Mutating an antibody against peptidyl-tRNA hydrolase

The target was peptidyl-tRNA hydrolase from Thermococcus sibiricus: MFKYKQVMIVRSDLKLSKGKLAVQVAHGAVTAAFKAYKEKPEWFKGWFNEGQKKVVVKAESERELFELKAEAEKLGIPNSLIRDAGLTEIPPGTITCLAIGPGPEEIVNKITGNLKLV

The starting binder was an antibody Fv, numbered sequentially along each chain: VH: QVQLVQSGAEVKKPGSSVKVSCKASGYTFEIYQISWVRQAPGQGLEYLGYIWISSGRTNYNDKFKGRVTITADKSTSTAYMELSSLRSEDTAVYYCARAVIRDFTVGIDVWGQGTMVTVSS VL: DVVMTQSPLSLPVTLGQPASISCRSSQSLVGSQGINLLYWFQQRPGQSPRRLIYKASNRASGVPDRFSGSGSGTDFTLKISRVEAEDVGVYYCMQDKELIRTFGQGTKLEIK

The two are predicted to dock like this:
């Protein structure tokens, strides 16, 4: 049905409020989409024209986000780590989210297909 | 002084399983990846799969059709590779190898000494 | 699957002469930021492989400067400027572009 998707990976080990989590996901979606617009314009255009399918999944640690980012870099998938600039709930500069894509669903699934939904 | 020391040679019957260990020393085990590679006698290198130690996430070469399982024990700094339903074609030296993230690029840098697994009736 | 093809498979070389090994991939090995995810390993007789070249052209620590790697995309070359007796062994290229790595068939270097 959809050929493209974008996946935001949030940290389940952080205790973020719903509003803060939503903002981190939104930040990730925008930042990674902008990178795809510049680096993979065919992927961005396809995803944007399909309705911008987004999925939010979870990882259990910052280290897991680094592992996932390394895999995204290998596959050449535009991606971005999101740092919190000053949340009262967690230390400033904390990595809160990794956004993967947008990209072809089959490629993005190689990295994210086994992660649990939020 | 980074070192990967593997368990000793094994002789197995077809249809059985083998579990090879790979004990790491000289570095922080849990922040790395461990890969497994095999080499049949007189043949080239064939990649089996990997585990990210910290998360436990694995990825396997589909050629082995679910016969390979890679695990790790952080408390003993040891990774394991188990290959089931052994066939004579599985006779090989099995290597573990460490991979490191550097600037979000992953690369194999240190290999174990290898473990000979012989499958014969 | 990314198929890695090496040539030649057997490489007899006179001591002190140059050697060149080709590696071709079935698809581009360029990852993020233009990095070529191609690696070279040396396996001396009876030993484990060791890393020679990472990211197509960077020598690993402790590798003599007579070894060099070049190429991009799908075509890569390992060169030894002056072969020494200790260089005898099998040389493998490996792609790290896909999550499951694959190797070339190997090139056996011998002193003739």

The site was a mostly helical surface of the target, with acidic E64, E67, E71 and E73, basic R63, K74 and K110, and hydrophobic F66, L75 and L81. The heavy chain covered mainly R63 through E71, and the light chain E71 through L75, plus K110. Every structure here was modeled, and every binding outcome was a prediction from those models, not a measurement. Each variant was compared with its parent sequence, the best design up to that point.

The first variant changed R to V at heavy-chain position 57 and K to L at light-chain position 97. The arginine had formed salt bridges with target E67 and E71 and rested against L68, while the lysine had hydrogen-bonded to the target's L75 backbone. Carrying these mutations, the binder was predicted to bind far worse than the parent sequence. No reliable pose emerged. Lost charge pairing was a plausible cause, though neither mutation was tested alone.

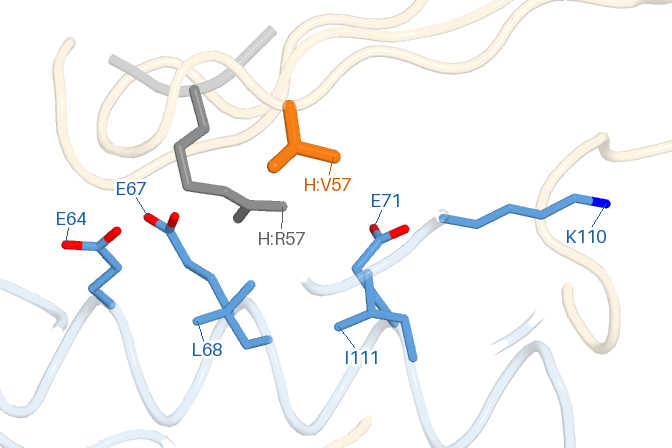
R to V at heavy-chain position 57, with the old side chain gray, the new one orange, and target residues including E67, L68 and E71 blue. Each close-up shows one of several predicted models, with close polar atoms joined by dashes; the text follows the consensus of the predictions, so the two can differ.

Next came I to L at heavy-chain position 101 and S to G at light-chain position 32. The isoleucine had touched target A70, and the serine had packed against and hydrogen-bonded to target E73. Following these mutations, the target was expected to be bound better. The leucine lay against target F66, and the glycine kept only the backbone-to-backbone bond with E73. Reaching the aromatic ring may have improved hydrophobic packing. Both mutations entered the parent sequence.

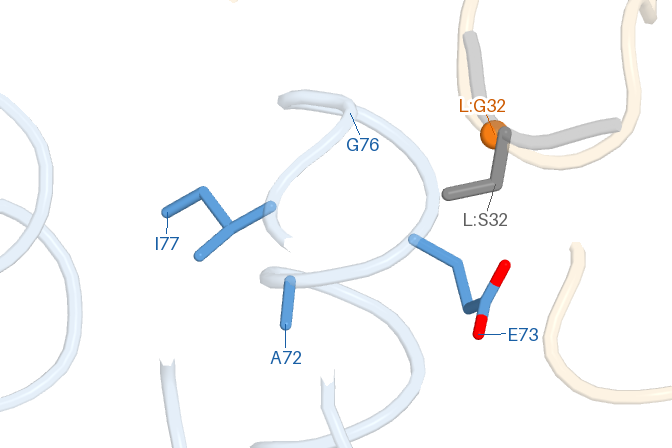
S to G at light-chain position 32, with target E73 and G76.

A to G at heavy-chain position 99 was paired with G to D at light-chain position 31. The alanine had made no lasting target contact, and the light-chain glycine had grazed target E73, K74 and G76. This variant's affinity was estimated to be probably lower than the parent's. The aspartate settled against K74, while heavy-chain I31 and S54 lost their packing on target R63. The new glycine, also without steady contact, may have loosened its loop.

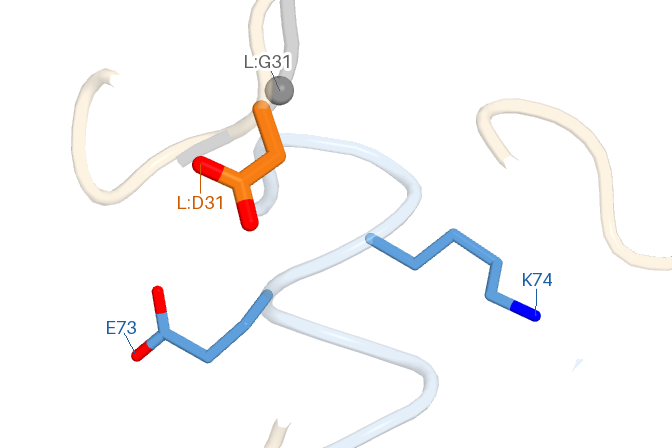
G to D at light-chain position 31, with target E73 and K74.

G to D at light-chain position 31 was then combined with I to L at heavy-chain position 53, replacing the same lightly touching glycine and an isoleucine with no stable target contact. Predicted affinity rose, and both mutations were carried forward. The aspartate again met target K74. Although the leucine made no steady contact, heavy-chain F29 gained a backbone hydrogen bond to target R63, and heavy-chain I31 reached target F66 and E67. Since the previous variant shared the aspartate, the difference lay in the heavy chain, perhaps in how its loops sat.

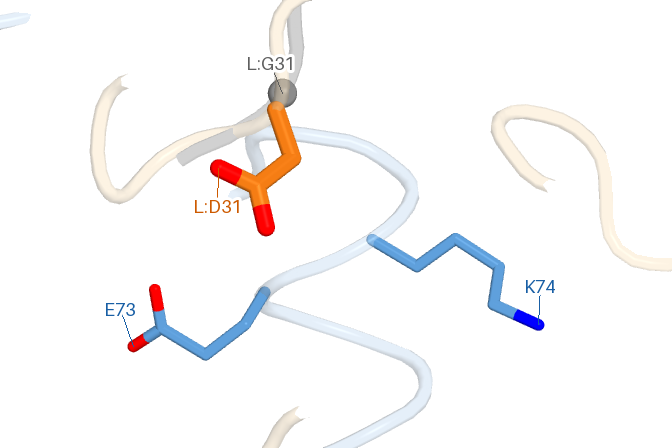
G to D at light-chain position 31, beside target E73 and K74.

Another variant changed F to D at heavy-chain position 104 and Q to N at light-chain position 33. The phenylalanine had nestled against target F66, K69 and L81, and the glutamine against target E73. Modeling suggested that the binder lost a little affinity. The aspartate touched only E73, to which the asparagine hydrogen-bonded. Trading hydrophobic packing for an acid beside an acid could explain the loss, though hardly its small size.

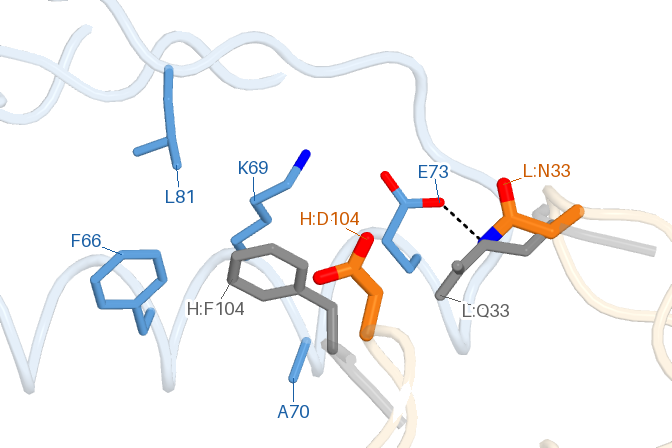
F to D at heavy-chain position 104 and Q to N at light-chain position 33, with target F66, K69, E73 and L81.

W to F at heavy-chain position 52 came with D to N at light-chain position 31. The tryptophan had lain across target E67 and E71 and hydrogen-bonded to E71, and the aspartate had touched target K74. The pair merited a look because it greatly impaired predicted binding. Phenylalanine kept the packing but, lacking the indole NH, lost the hydrogen bond. The asparagine only brushed target E73 and K74, and heavy-chain I31 lost its packing. Either mutation could have contributed.

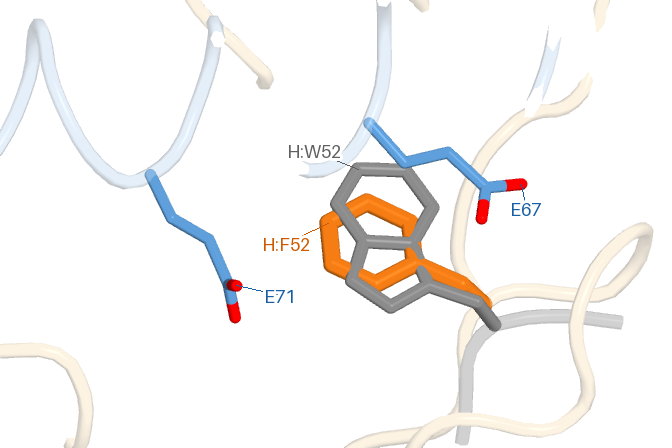
W to F at heavy-chain position 52, with target E67 and E71.

The next mutations were S to T at heavy-chain position 54 and Q to N at light-chain position 33. The serine had skimmed target R63 and E67, and the glutamine had leaned on target E73. Carrying both, the binder was predicted to bind worse. The threonine stayed peripheral and the asparagine hydrogen-bonded to E73, but light-chain D31 lost its packing on target K74, and light-chain E98 and L99 let go of target K110. A shifted light chain may have been responsible.

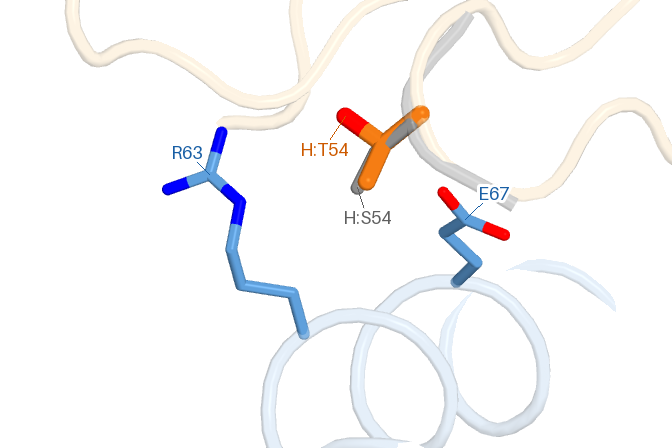
S to T at heavy-chain position 54, with target R63 and E67.

Within one heavy-chain loop, W to Y at position 52 accompanied S to Y at position 55. The tryptophan had engaged target E67 and E71, while the serine had touched target E64 and hydrogen-bonded to E67. Following these mutations, the target was expected to be bound far worse. The model could not place the binder with confidence. Tyrosine may have crowded the serine's site or failed to reproduce the tryptophan's hydrogen bond.

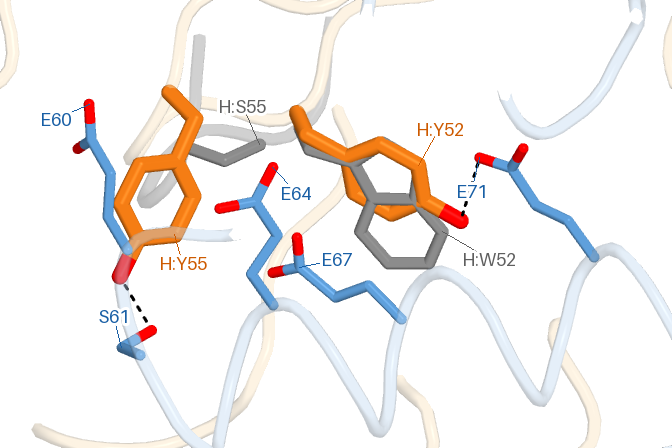
W to Y at heavy-chain position 52 and S to Y at position 55, with target E64, E67 and E71.

R to Y at heavy-chain position 57 was tried with D to W at light-chain position 31. In this parent sequence, the arginine had paired with target E64, E67 and E71 and touched L68, and the aspartate had contacted target K74. Affinity was estimated to be far lower, and no dependable pose was found. As with valine at position 57, removing a positive charge from the acidic patch was a likely cause, although the bulky tryptophan could also have interfered.

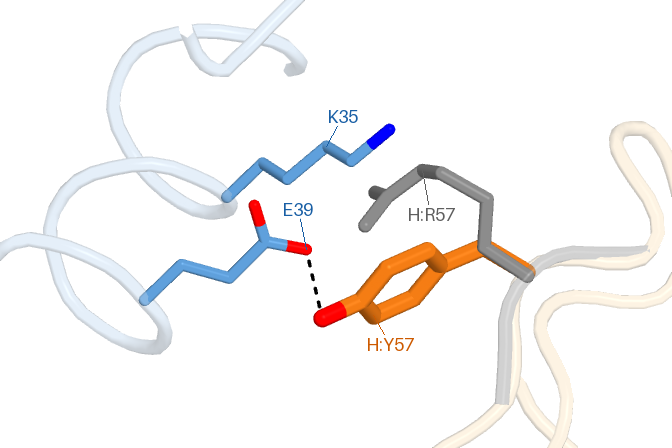
R to Y at heavy-chain position 57, with the old binder overlaid on the new pose and target K35 and E39 drawn.

W to F at heavy-chain position 52 was next joined by E to Q at light-chain position 98. The tryptophan had hydrogen-bonded to target E71, and the glutamate had formed a salt bridge with target K110. Computed affinity fell steeply. The phenylalanine again packed without the hydrogen bond, and the neutral glutamine merely grazed target K74. Polar losses on both chains probably added up.

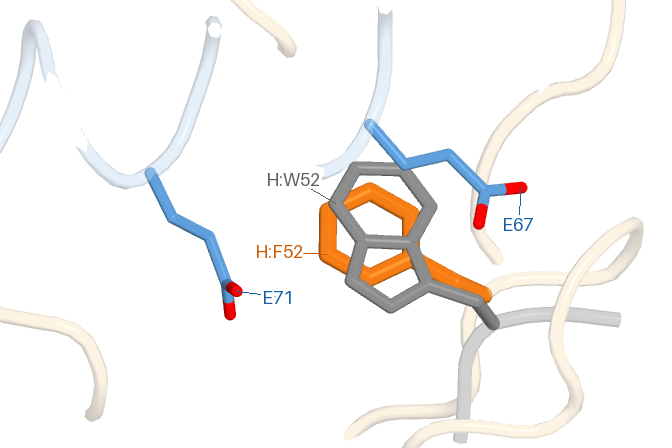
W to F at heavy-chain position 52, beside target E67 and E71.

Another variant combined W to F at heavy-chain position 52 with G to S at light-chain position 32. The tryptophan had held target E67 and E71, and the glycine had bonded to the target's E73 backbone. Modeling suggested that the binder lost affinity. The serine hydrogen-bonded to E73 without the backbone pairing. Every variant with this phenylalanine had now lost both the E71 hydrogen bond and the packing of heavy-chain I31, suggesting that an aromatic ring alone could not replace tryptophan.

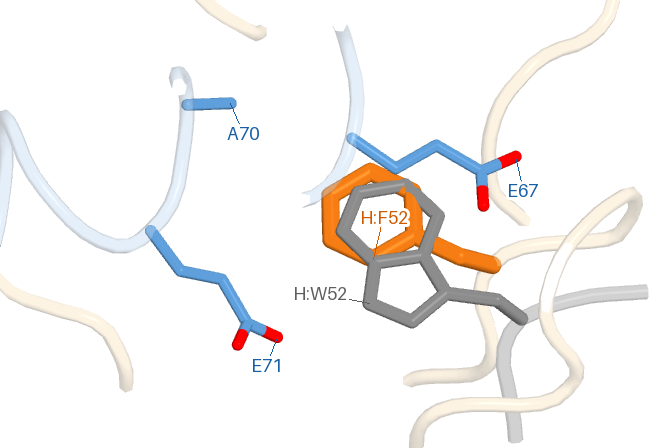
W to F at heavy-chain position 52, with target E67, A70 and E71.

S to A at heavy-chain position 55 came with L to K at light-chain position 99. The serine had touched target E64 and hydrogen-bonded to E67, and the leucine had sat among target E71, L75 and K110. These mutations were notable for sharply weakening predicted binding. The pose was too uncertain to interpret, but alanine lacked the bonding hydroxyl, and lysine may have put an unwelcome positive charge beside L75 and K110.

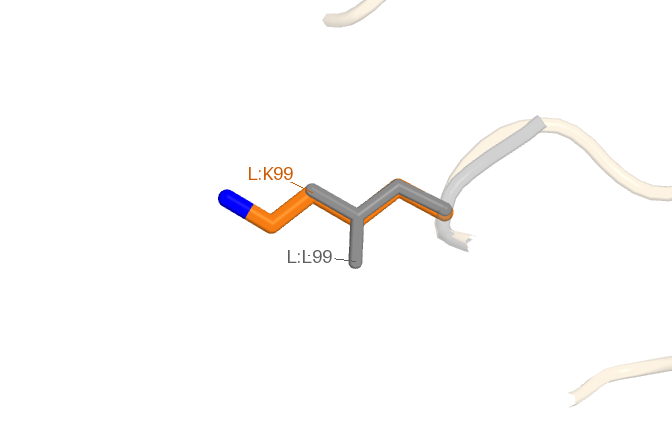
L to K at light-chain position 99, with the old binder overlaid on the new pose and no target residue near enough to draw.

In the heavy chain, S to R at position 55 was paired with F to W at position 104. The serine had contacted target E64 and E67, and the phenylalanine target F66, K69 and L81. Carrying these larger residues, the binder was predicted to bind worse. The tryptophan kept the same partners, and the arginine formed salt bridges with target E60 and E64. However, heavy-chain F29 lost its bond to target R63, and heavy-chain I31 left target F66 and E67. The added bulk may have displaced that neighboring loop.

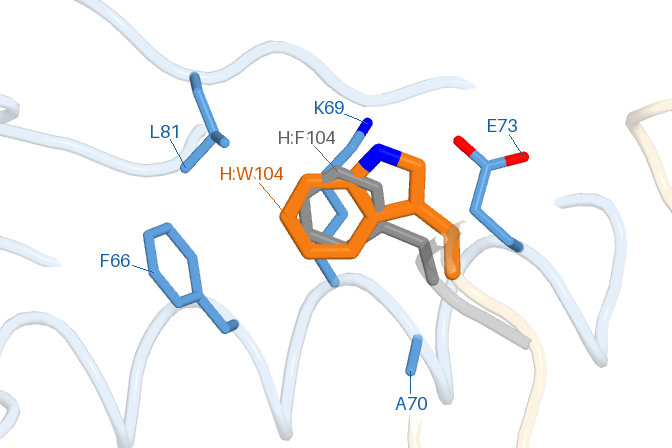
F to W at heavy-chain position 104, with target F66, K69 and L81.

S to T at heavy-chain position 54 was then tried with G to S at light-chain position 32. The heavy-chain serine had scarcely reached target R63 and E67, and the glycine had bonded to the target's E73 backbone. Predicted affinity stayed about level, and the parent sequence was kept. The threonine hydrogen-bonded to R63, while the new serine added hydrogen bonds to E73 and touched target G76. These extra contacts brought no clear gain, perhaps because they only replaced bonds to water.

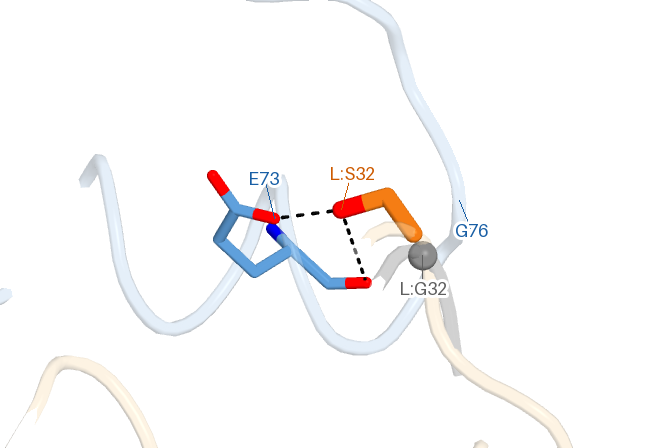
G to S at light-chain position 32, with target E73 and G76.

F to D at heavy-chain position 29 accompanied Q to K at light-chain position 33. The phenylalanine's backbone had hydrogen-bonded to target R63, and the glutamine had rested on target E73. Affinity was estimated to be slightly higher, and both mutations joined the parent sequence. The aspartate kept the backbone bond and the lysine hardly touched E73, while light-chain D31 lost its packing and G32 its backbone bond. Contacts did not explain the gain, though longer-range attraction to R63 and E73 might have contributed.

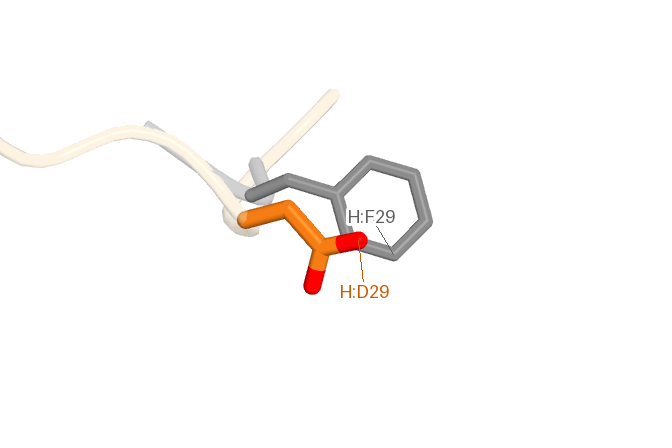
F to D at heavy-chain position 29, with no target residue near enough to draw.

L to I at heavy-chain position 101 was combined with D to N at light-chain position 31. The leucine had pressed against target F66, and the aspartate had only brushed target E73 and K74. Computed affinity fell slightly. The asparagine remained marginal, the isoleucine returned to target A70, and heavy-chain F104 lost target L81. This fit the idea that leucine's shape better suited the hydrophobic patch, although the lost charge might also have mattered.

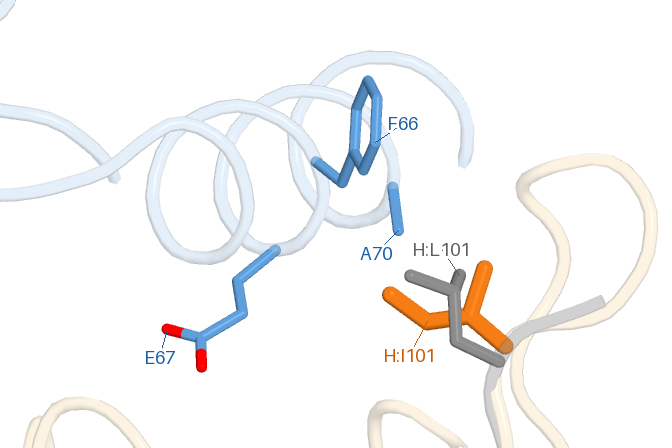
L to I at heavy-chain position 101, with target F66, E67 and A70.

The best design carried heavy-chain D29, L53 and L101 and light-chain D31, G32 and K33, and was predicted to bind far better than the starting antibody: VH: QVQLVQSGAEVKKPGSSVKVSCKASGYTDEIYQISWVRQAPGQGLEYLGYIWLSSGRTNYNDKFKGRVTITADKSTSTAYMELSSLRSEDTAVYYCARAVLRDFTVGIDVWGQGTMVTVSS VL: DVVMTQSPLSLPVTLGQPASISCRSSQSLVDGKGINLLYWFQQRPGQSPRRLIYKASNRASGVPDRFSGSGSGTDFTLKISRVEAEDVGVYYCMQDKELIRTFGQGTKLEIK

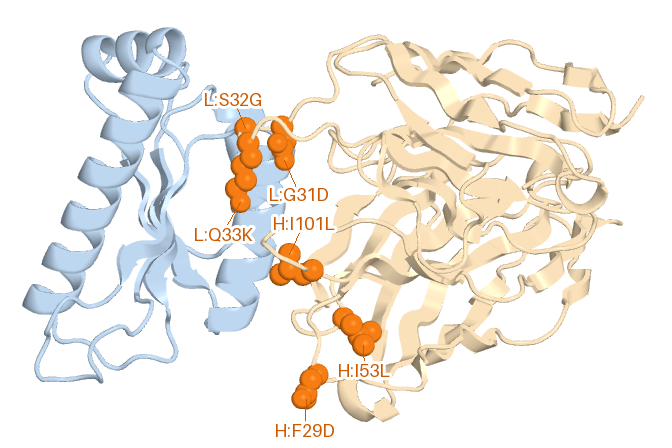
The whole final complex, with the target pale blue, the binder pale orange, and side chains that differ from the start as orange spheres.

Overall, the predictions favored meeting the target's acidic E64, E67 and E71 with positive charge and hydrogen-bond donors from the heavy chain: R57, the indole of W52, and the hydroxyls of Y50 and the small S55. Around target F66, they favored hydrophobic heavy-chain I31, L101 and F104, with the backbone of positions 29 and 30 holding target R63. In the light chain, the favored design kept acidic D96 and E98 against target K74 and K110, and nonpolar L99 against target L75.

Because mutations came in pairs, individual effects remained inferences. The predictions nevertheless argued against replacing heavy-chain W52 or R57, enlarging heavy-chain S55 or removing its hydroxyl, neutralizing light-chain E98, and putting a positive charge at light-chain position 99. They favored preserving that core while adjusting aliphatic shape nearby and complementing the target's charges at the rim.